# Side-chain swaps in a minibinder against a VapC45 PIN-like domain

The target is the VapC45 PIN like domain-containing protein from Rhodobacterales.

Target sequence: MVKVLFDHNMPPCIARAMHELIRIDDHEAYALREKFPTNISDIDYFSKLNRDWIVVSKDLQNSRKKAERSAILRNRVVAFYLSPSLQKKKVGEQAAAIMWHWDKMLAHRANVENGLFLLPENKSRFKSL

Starting minibinder sequence: GRIRVRLDPERERVRIEQDDDIIVAELPPDAEFIKAYRDDGSKKFVLVLDDDERMLAQILDRNGELIGRAHLERDPDGNTFTGEVELQ

Co-folded model of the target and the binder:
Amino acid sequence: MVKVLFDHNMPPCIARAMHELIRIDDHEAYALREKFPTNISDIDYFSKLNRDWIVVSKDLQNSRKKAERSAILRNRVVAFYLSPSLQKKKVGEQAAAIMWHWDKMLAHRANVENGLFLLPENKSRFKSL
Amino acid sequence: GRIRVRLDPERERVRIEQDDDIIVAELPPDAEFIKAYRDDGSKKFVLVLDDDERMLAQILDRNGELIGRAHLERDPDGNTFTGEVELQ
């Protein structure tokens, strides 16, 4: 079982749609506010996660901050950050891209201890950040 | 420390050199992830083939704890990746 957490900056409707699609295989997806207080900091919510979790975010600049990276890595999270081109797409196109990549996201969660990765619009592989 | 990974697709082998360790493992066709183990089981290497130019390496101890990681870049010869290990 893998649990997907959609960060503050992701539309909650994507999490709800994804949940219905992946629960067939006993996976779960949540908008952050469904699991944590509205104003929880990124560092604080990462501290409550573990190897069961994937995080999806639009804030690519946060992937470069030492405190954010350290929190992700030490809590054994795998995080995917939407590429700039994907961030410019409509919500439905973002949802479609995430679902298109879902098997690879699962493979990354299963194969790596932790990591930060770019989730691309059109490429077949995720770049490690 | 330095890490070097050499791919040999014709022999379906990968060679990992890290510190004094030399490890040879299978290279599956179209592999996105390569896992290799030191003979005594003290280290596990997970290689993630990013794109044509980069590779992520993770080094784990026998308890599955991450002890090192590196971003490697492809060398001019086309089959070798080199990087520096960041200890955890």
């Amino acid at each position: 079982m893998v649990k997907v957490l959609f960060d503050h900056n992701m539309p909650p409707c994507i999490a709800r749609a994804m949940h219905e699609l992946i629960r067939i295989d006993d996976h779960e997806a949540y908008a952050l506010r469904e699991k944590f207080p509205t104003n929880i900091s990124d560092i604080d919510y990462f501290s409550k996660l573990n190897r069961d979790w994937i995080v999806v975010s639009k804030d690519l600049q946060n992937s470069r901050k030492k405190a954010e990276r350290s929190a992700i890595l030490r809590n054994r999270v795998v995080a995917f950050y939407l590429s700039p081109s994907l961030q410019k797409k409509k919500v439905g196109e973002q949802a479609a891209a995430i679902m298109w990549h879902w098997d690879k996201m699962l493979a990354h969660r299963a194969n790596v201890e932790n990591g930060l990765f770019l989730l691309p619009e059109n490429k077949s592989r995720f770049k490690s950040l | 420390g330095r890490i070097r990974v050499r791919l040999d697709p014709e022999r379906e082998r990968v060679r990992i050199e890290q510190d004094d360790d030399i490890i040879v493992a299978e290279l599956p066709p179209d592999a996105e992830f390569i896992k290799a183990y030191r003979d005594d089981g003290s280290k596990k290497f997970v290689l993630v083939l990013d794109d044509d130019e980069r590779m992520l390496a993770q080094i784990l101890d026998r308890n599955g704890e991450l002890i090192g990681r590196a971003h490697l870049e492809r060398d001019p010869d086309g089959n070798t990746f080199t990087g520096e290990v960041e200890l955890q």

Every structure here is predicted, and every effect reflects a model's rating of the interface rather than a measurement.

## Around the target's helices and Glu113

The first variant, D30G, ranks higher than the starting design and becomes the incumbent. Binder Asp30 sits in a loop and only grazes target Arg125, and glycine makes no lasting contact at all. The main differences lie elsewhere. Binder Asp50 gains a salt bridge to target Lys104 and a hydrogen bond to the backbone of target Phe126, while binder Asp52 pairs with target Arg125. Binder Ala31 gives up its backbone hydrogen bond to that arginine, and binder Leu56 leaves target Ser128. Glycine's flexibility may let the nearby loops settle more favorably.

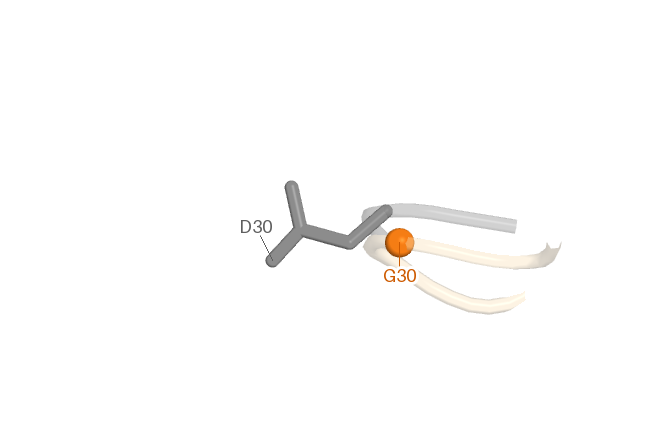
The D30G site, with no target residue near enough to draw; close-ups show the old side chain in gray, the new one in orange and any target residues in blue. The close-ups each come from a single predicted structure, whose polar contacts are dashed; only those that persist from model to model count as bonds in the text.

F33V scores far below the incumbent. From strand 4, binder Phe33 lies against target Ala107, His108, Asn111 and Val112, at the end of a helix. Valine only brushes His108 and Asn111. Binder Asp50 also trades its contacts with target Lys104, Arg125 and Phe126 for packing against Lys127. A short, branched side chain probably cannot cover the surface that the aromatic ring spans.

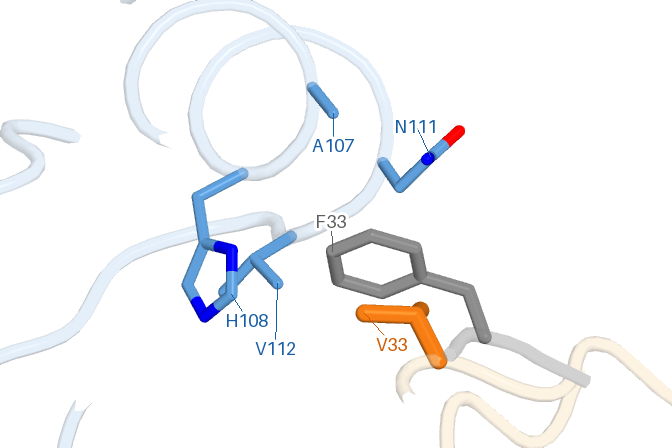
F33V with target Ala107, His108, Asn111 and Val112.

With L66Y, predicted affinity is higher, and the incumbent now carries D30G+L66Y. Leucine in this binder loop rests against target Glu113, whereas tyrosine meets target Leu73 and Asn114. A ring with a polar tip plausibly suits that mix of hydrocarbon and amide. Target Glu113 finds new partners, a salt bridge from binder Lys43 and packing from binder Leu60, and binder Leu56 returns to target Ser128. The gain comes even though binder Asp50 loses its salt bridge to target Lys104, its packing against Arg125 and its bond to Phe126.

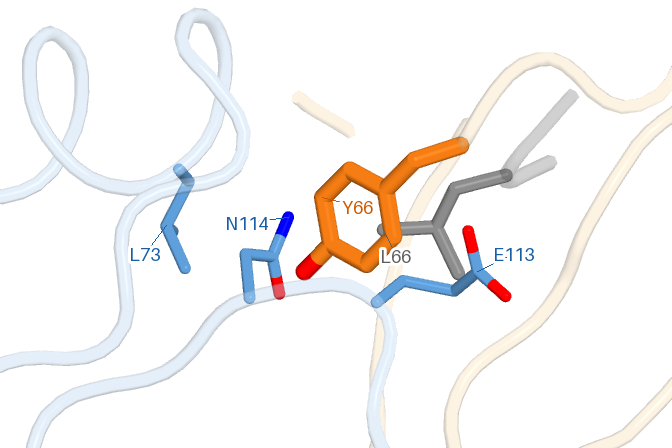
L66Y with target Leu73, Glu113 and Asn114.

L60K underperforms the new incumbent in silico. On strand 6, lysine keeps the leucine's packing against target Glu113 and adds a salt bridge to it, but also brings positive charge near target Arg51. Binder Lys43 loses its own bridge to Glu113, binder Lys35 leaves target Asn111, and binder Gly64 loses its backbone bond to target Arg76. Binder Asp50 gains contacts with target Lys104 and His108. The new ion pair seems merely to replace an existing one while adding repulsion.

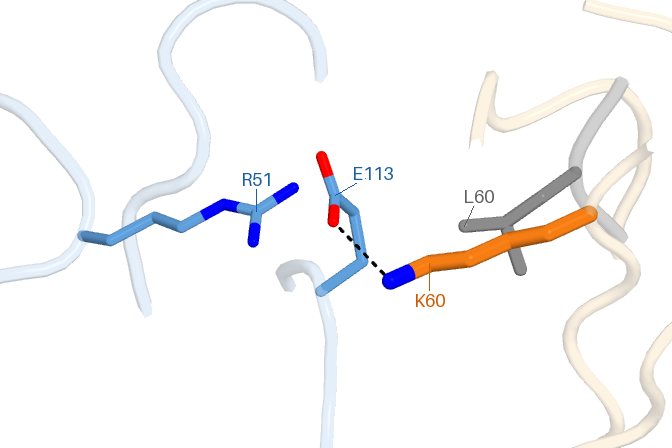
L60K with target Arg51 and Glu113.

Q88I, at the binder's C-terminus, ranks much lower. Glutamine lies against both Leu73 and Arg74 on a target helix, and isoleucine keeps only Leu73. The bridge from binder Lys43 to target Glu113 also goes, although binder Asp50 recovers contacts with target Lys104, Arg125 and Phe126. A longer, polar side chain may be a better neighbor for the arginine, but these shifts hardly account for so large a drop.

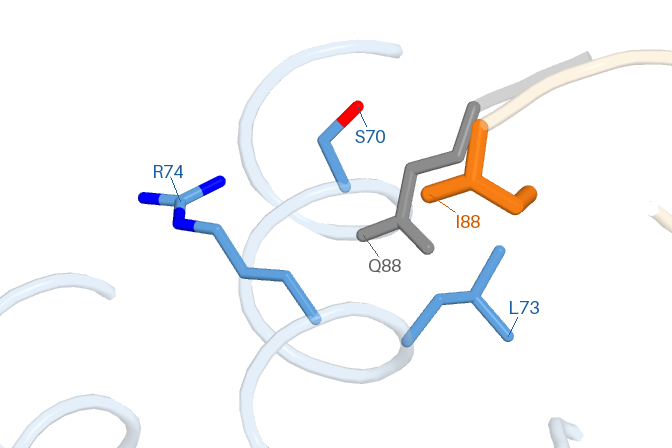
Q88I with target Ser70, Leu73 and Arg74.

E32H gives a poorer predicted binder. Glu32, in the binder loop before strand 4, forms a salt bridge with target Lys104, which histidine scarcely reaches. Binder Asp50 picks up a bridge to that lysine, along with contacts to target Arg125 and Phe126, without making up the difference. Histidine is mostly neutral, so the missing negative charge is the likely cost.

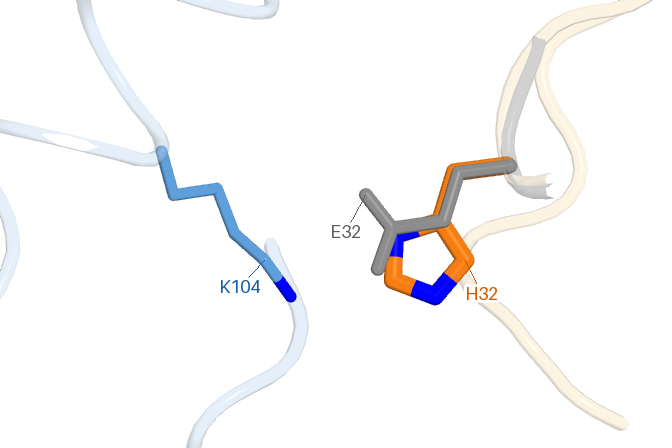
E32H with target Lys104.

L60F scores about level with the incumbent, so leucine stays. Both side chains lie against target Glu113. Binder Gln58 gains packing with target Val112, and binder Tyr66 with Glu113, while binder Lys35, Lys43 and Gly64 lose the same contacts as in L60K. Because those losses are tolerated here, the positive charge looks like the more probable fault in L60K.

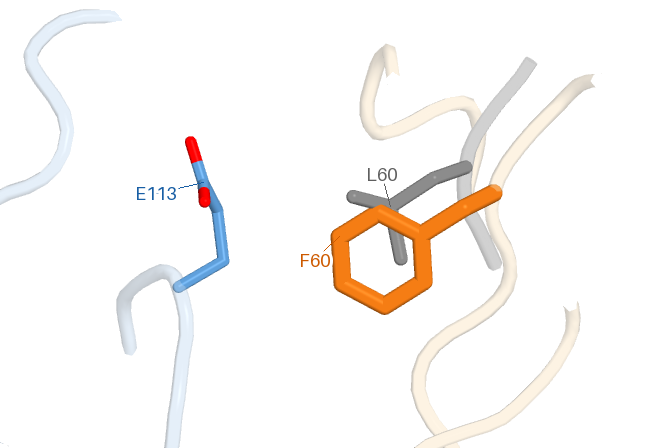
L60F with target Glu113.

## The target's C-terminal tail

Predicted affinity is lower with R69T. Binder Arg69, on strand 7, sits close to a like charge on the target, which happens also to be Arg69. Yet it lies against target Leu73 and donates a hydrogen bond to the backbone of target Leu129. Threonine gives up both and only skims target Asn114. Binder His71 also loses its hydrogen bond to target Ser128, while binder Tyr66 gains contact with target Glu113. The arginine's reach appears to be worth more than relief from the repulsion.

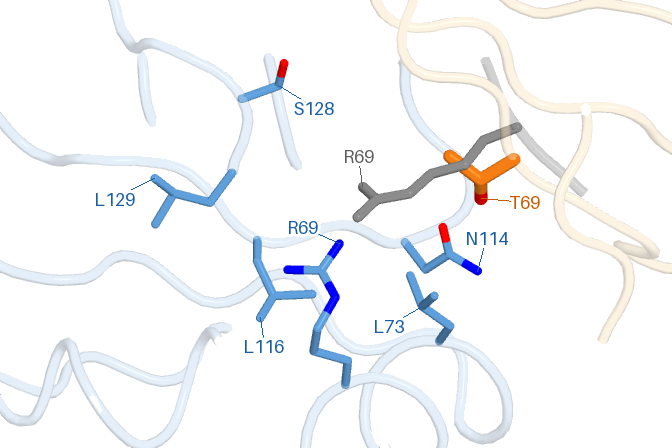
Binder swap R69T with target Arg69, Leu73, Asn114, Leu116, Ser128 and Leu129.

H71W, further along strand 7, underperforms by a wide margin in silico. Histidine makes a hydrogen bond with target Ser128, and tryptophan replaces it with packing against Ser128 and Leu129. Binder Leu56 comes away from target Phe117, and binder Arg69 loses its bond to Leu129. An unfavorable approach of binder Arg54 to target Lys127 disappears too. The bulky indole probably displaces its neighbors as well as sacrificing a specific polar contact.

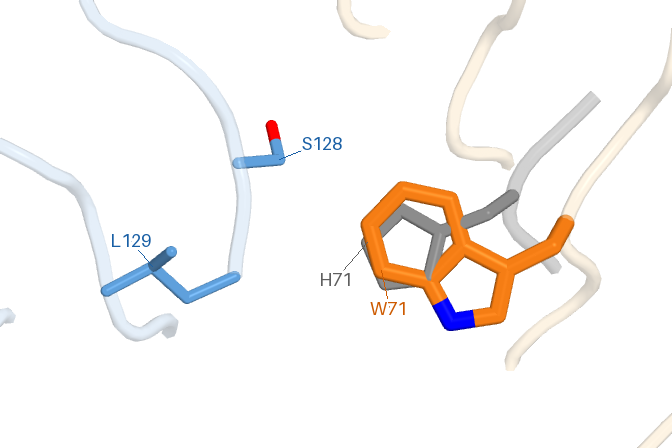
H71W with target Ser128 and Leu129.

## Around target Arg76, Asn111 and Glu113

K43E ranks far lower than the incumbent. Lysine in this binder loop pairs with target Glu113, whereas glutamate holds no stable contact. The bond from binder Gly64 to target Arg76 is lost, as is the packing of binder Gln88 against target Leu73. L60F loses the same salt bridge without a net penalty, so the damage here may come from placing a second acid near Glu113.

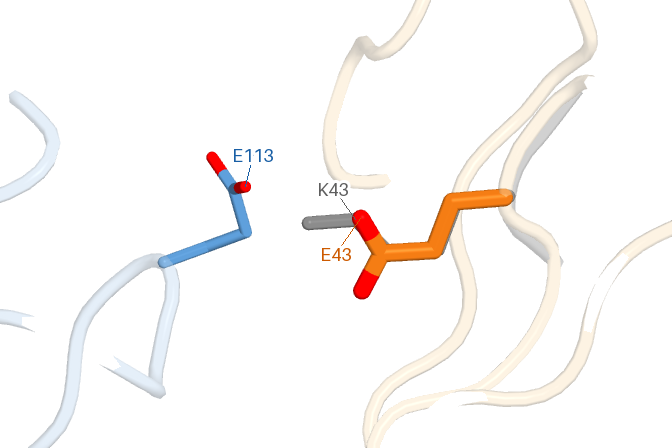
K43E with target Glu113.

G64A is a much poorer predicted binder. The backbone of this loop glycine forms a hydrogen bond with target Arg76, while alanine makes only glancing contact with target Arg76 and Glu113. Binder Lys43 parts from Glu113 and binder Gln88 from target Leu73, though binder Arg54 and Arg69 gain contacts with target Lys127 and Ser128, respectively. Glycine can adopt backbone angles that are costly for other residues, so even one methyl group may reshape the turn.

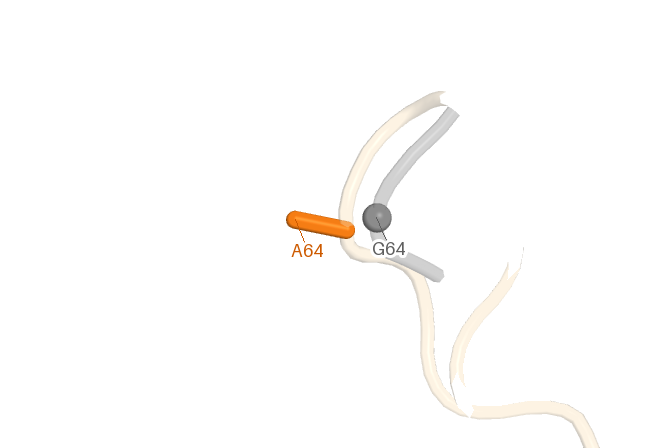
The G64A site, with no target residue near enough to draw.

K35M also scores far below the incumbent. On strand 4, methionine lies against target Asn111 just as lysine does, so the local contact does not explain the result. Further off, binder Gly64 loses target Arg76 and binder Gln88 loses target Leu73, while binder Leu49 gains a backbone bond to target Arg125. Removing the charged tip may alter how the whole binder sits.

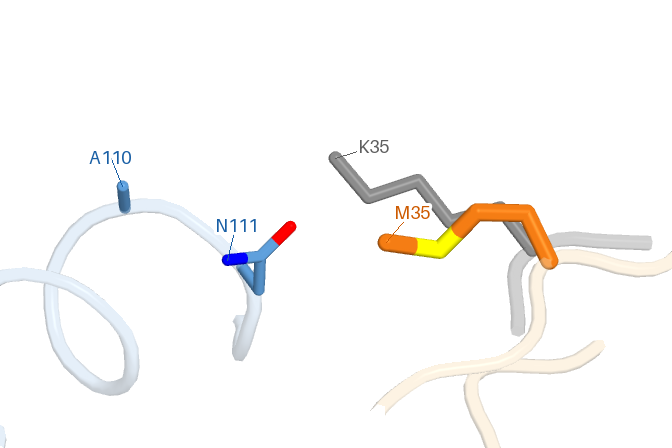
K35M with target Ala110 and Asn111.

V46T leaves predicted affinity essentially unchanged and is not carried forward. Binder Val46, on strand 5, is at the edge of contact with target Asn111, Val112 and Glu113. Threonine has a similar shape, but it sits against Glu113 and forms a hydrogen bond with it. Binder Asp50 gains packing with target Arg125, while binder Glu65 loses its salt bridge to target Arg76. The gains and the loss may cancel, and a hydroxyl must also shed water to make its new bond.

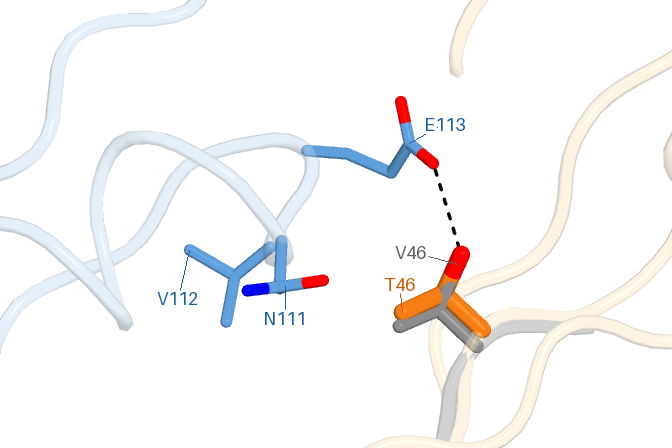
V46T with target Asn111, Val112 and Glu113.

## The target's tail and its basic helix residues

R69K ranks lower. Lysine keeps the positive charge near target Arg69 but makes neither of the binder arginine's contacts, with target Leu73 and the Leu129 backbone. The only gain is packing between binder Gln58 and target Val112. Taken with R69T, this suggests that the position depends on arginine's length and hydrogen-bonding head, which charge alone cannot replace.

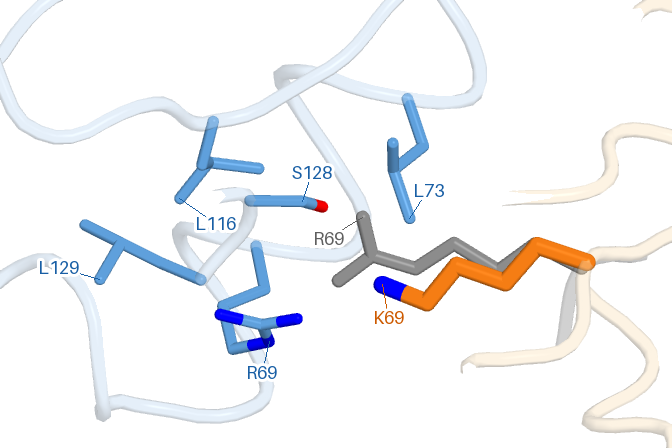
Binder swap R69K with target Arg69, Leu73, Leu116, Ser128 and Leu129.

With D50Y, predicted affinity is much lower. In the incumbent, this binder loop residue makes a backbone hydrogen bond to target Arg125. Tyrosine keeps the bond and adds packing against target Phe117, Phe126 and Ser128. Binder Leu49 and Arg69 gain hydrogen bonds to target Arg125 and Ser128, respectively. However, binder Lys43 loses target Glu113 and binder Gln88 loses target Leu73. The large ring may tilt the binder toward the tail at the expense of the rest of the interface.

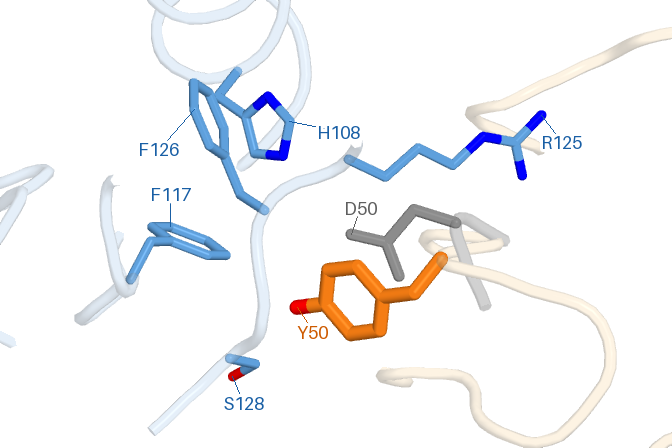
D50Y with target His108, Phe117, Arg125, Phe126 and Ser128.

E32S scores below the incumbent. The glutamate's salt bridge to target Lys104 disappears, serine finds no lasting partner, and no other contact changes. This is a cleaner comparison than E32H, and both point to the value of an acid that can reach the lysine.

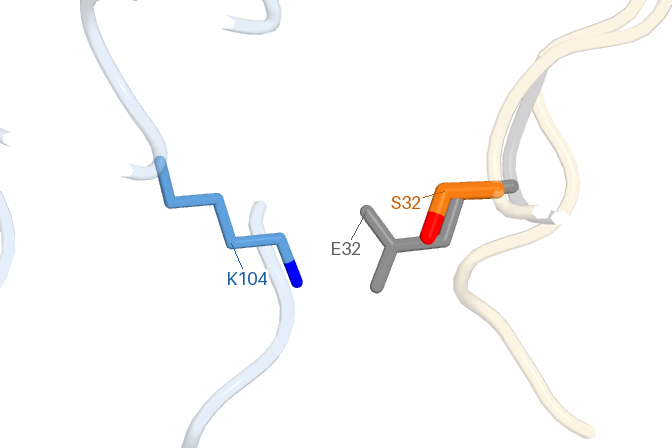
E32S with target Lys104.

E86R underperforms in silico. Glu86, in the binder's terminal loop, forms a salt bridge with target Arg69, and the arginine replacing it makes no persistent contact. Binder Arg69 loses its bond to target Leu129, and binder Gln88 leaves target Leu73. Binder Gln58 and Tyr66 add packing with target Val112 and Glu113, respectively. The glutamate may help offset the repulsion between the two Arg69 residues, which another positive charge cannot do.

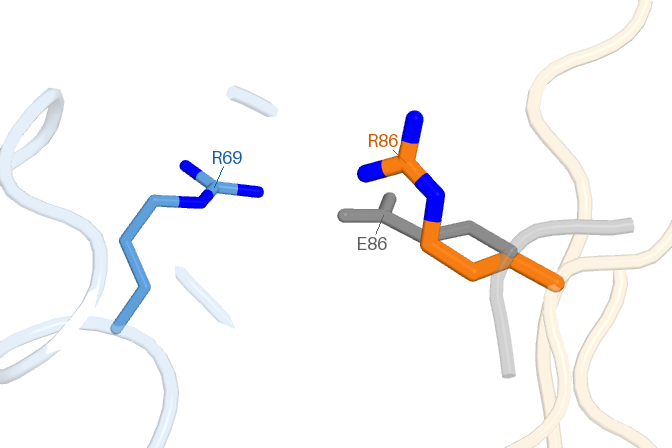
E86R with target Arg69.

D50I ranks far lower. Isoleucine gives up the backbone bond to target Arg125 and lies against target Lys127 and Ser128. Binder Arg54 and Arg69 also gain contacts with those tail residues, and binder Tyr66 with target Glu113. As in D50Y, binder Lys43 loses Glu113 and binder Gln88 loses target Leu73. Two differently shaped side chains give the same pattern, suggesting that added bulk or lost negative charge here shifts the binder unfavorably.

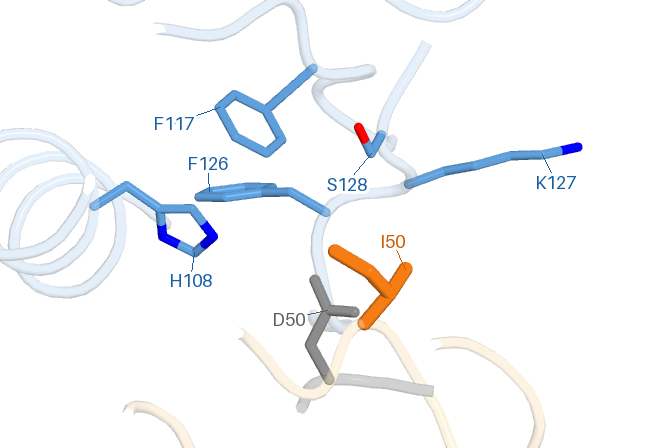
D50I with target His108, Phe117, Phe126, Lys127 and Ser128.

## The whole interface

The best design is D30G+L66Y, which ranks far higher than the start and has a confidently predicted interface.

Final minibinder sequence: GRIRVRLDPERERVRIEQDDDIIVAELPPGAEFIKAYRDDGSKKFVLVLDDDERMLAQILDRNGEYIGRAHLERDPDGNTFTGEVELQ

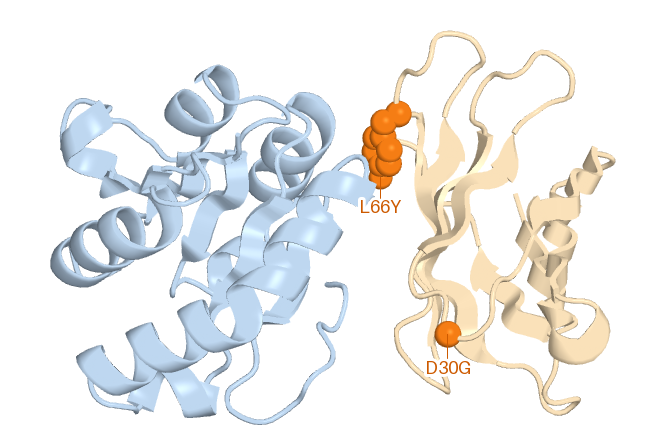
The final complex, with the target in pale blue, the binder in pale orange and the D30G+L66Y positions as orange spheres.

The predictions favor a binder with aromatic rings in two places: Phe33 across the target surface from Ala107 to Val112, and Tyr66 against target Leu73 and Asn114. Between them, binder Leu56 covers target Phe117 and binder Gln58 forms hydrogen bonds with target Glu113 and Asn114, though neither is tested by a swap. Binder position 60 accepts leucine or phenylalanine, and position 46 valine or threonine.

Around this packing, the predictions favor complementary charges: binder Glu32 for target Lys104, binder Glu86 for target Arg69, and binder Lys43 for target Glu113. At the target's tail they prefer the hydrogen-bonding binder residues Asp50, Arg69 and His71. Glycine is favored at binder loop positions 30 and 64, and polar Lys35 and Gln88 outrank their hydrophobic replacements for less evident reasons.

The changes to avoid in the binder are shrinking Phe33, replacing Arg69 with lysine or threonine, removing or reversing the tested charge pairs, putting lysine at position 60 near target Arg51, and placing bulky hydrophobic groups at positions 50 or 71. In these models, extra local contact often comes with losses elsewhere and a lower predicted affinity.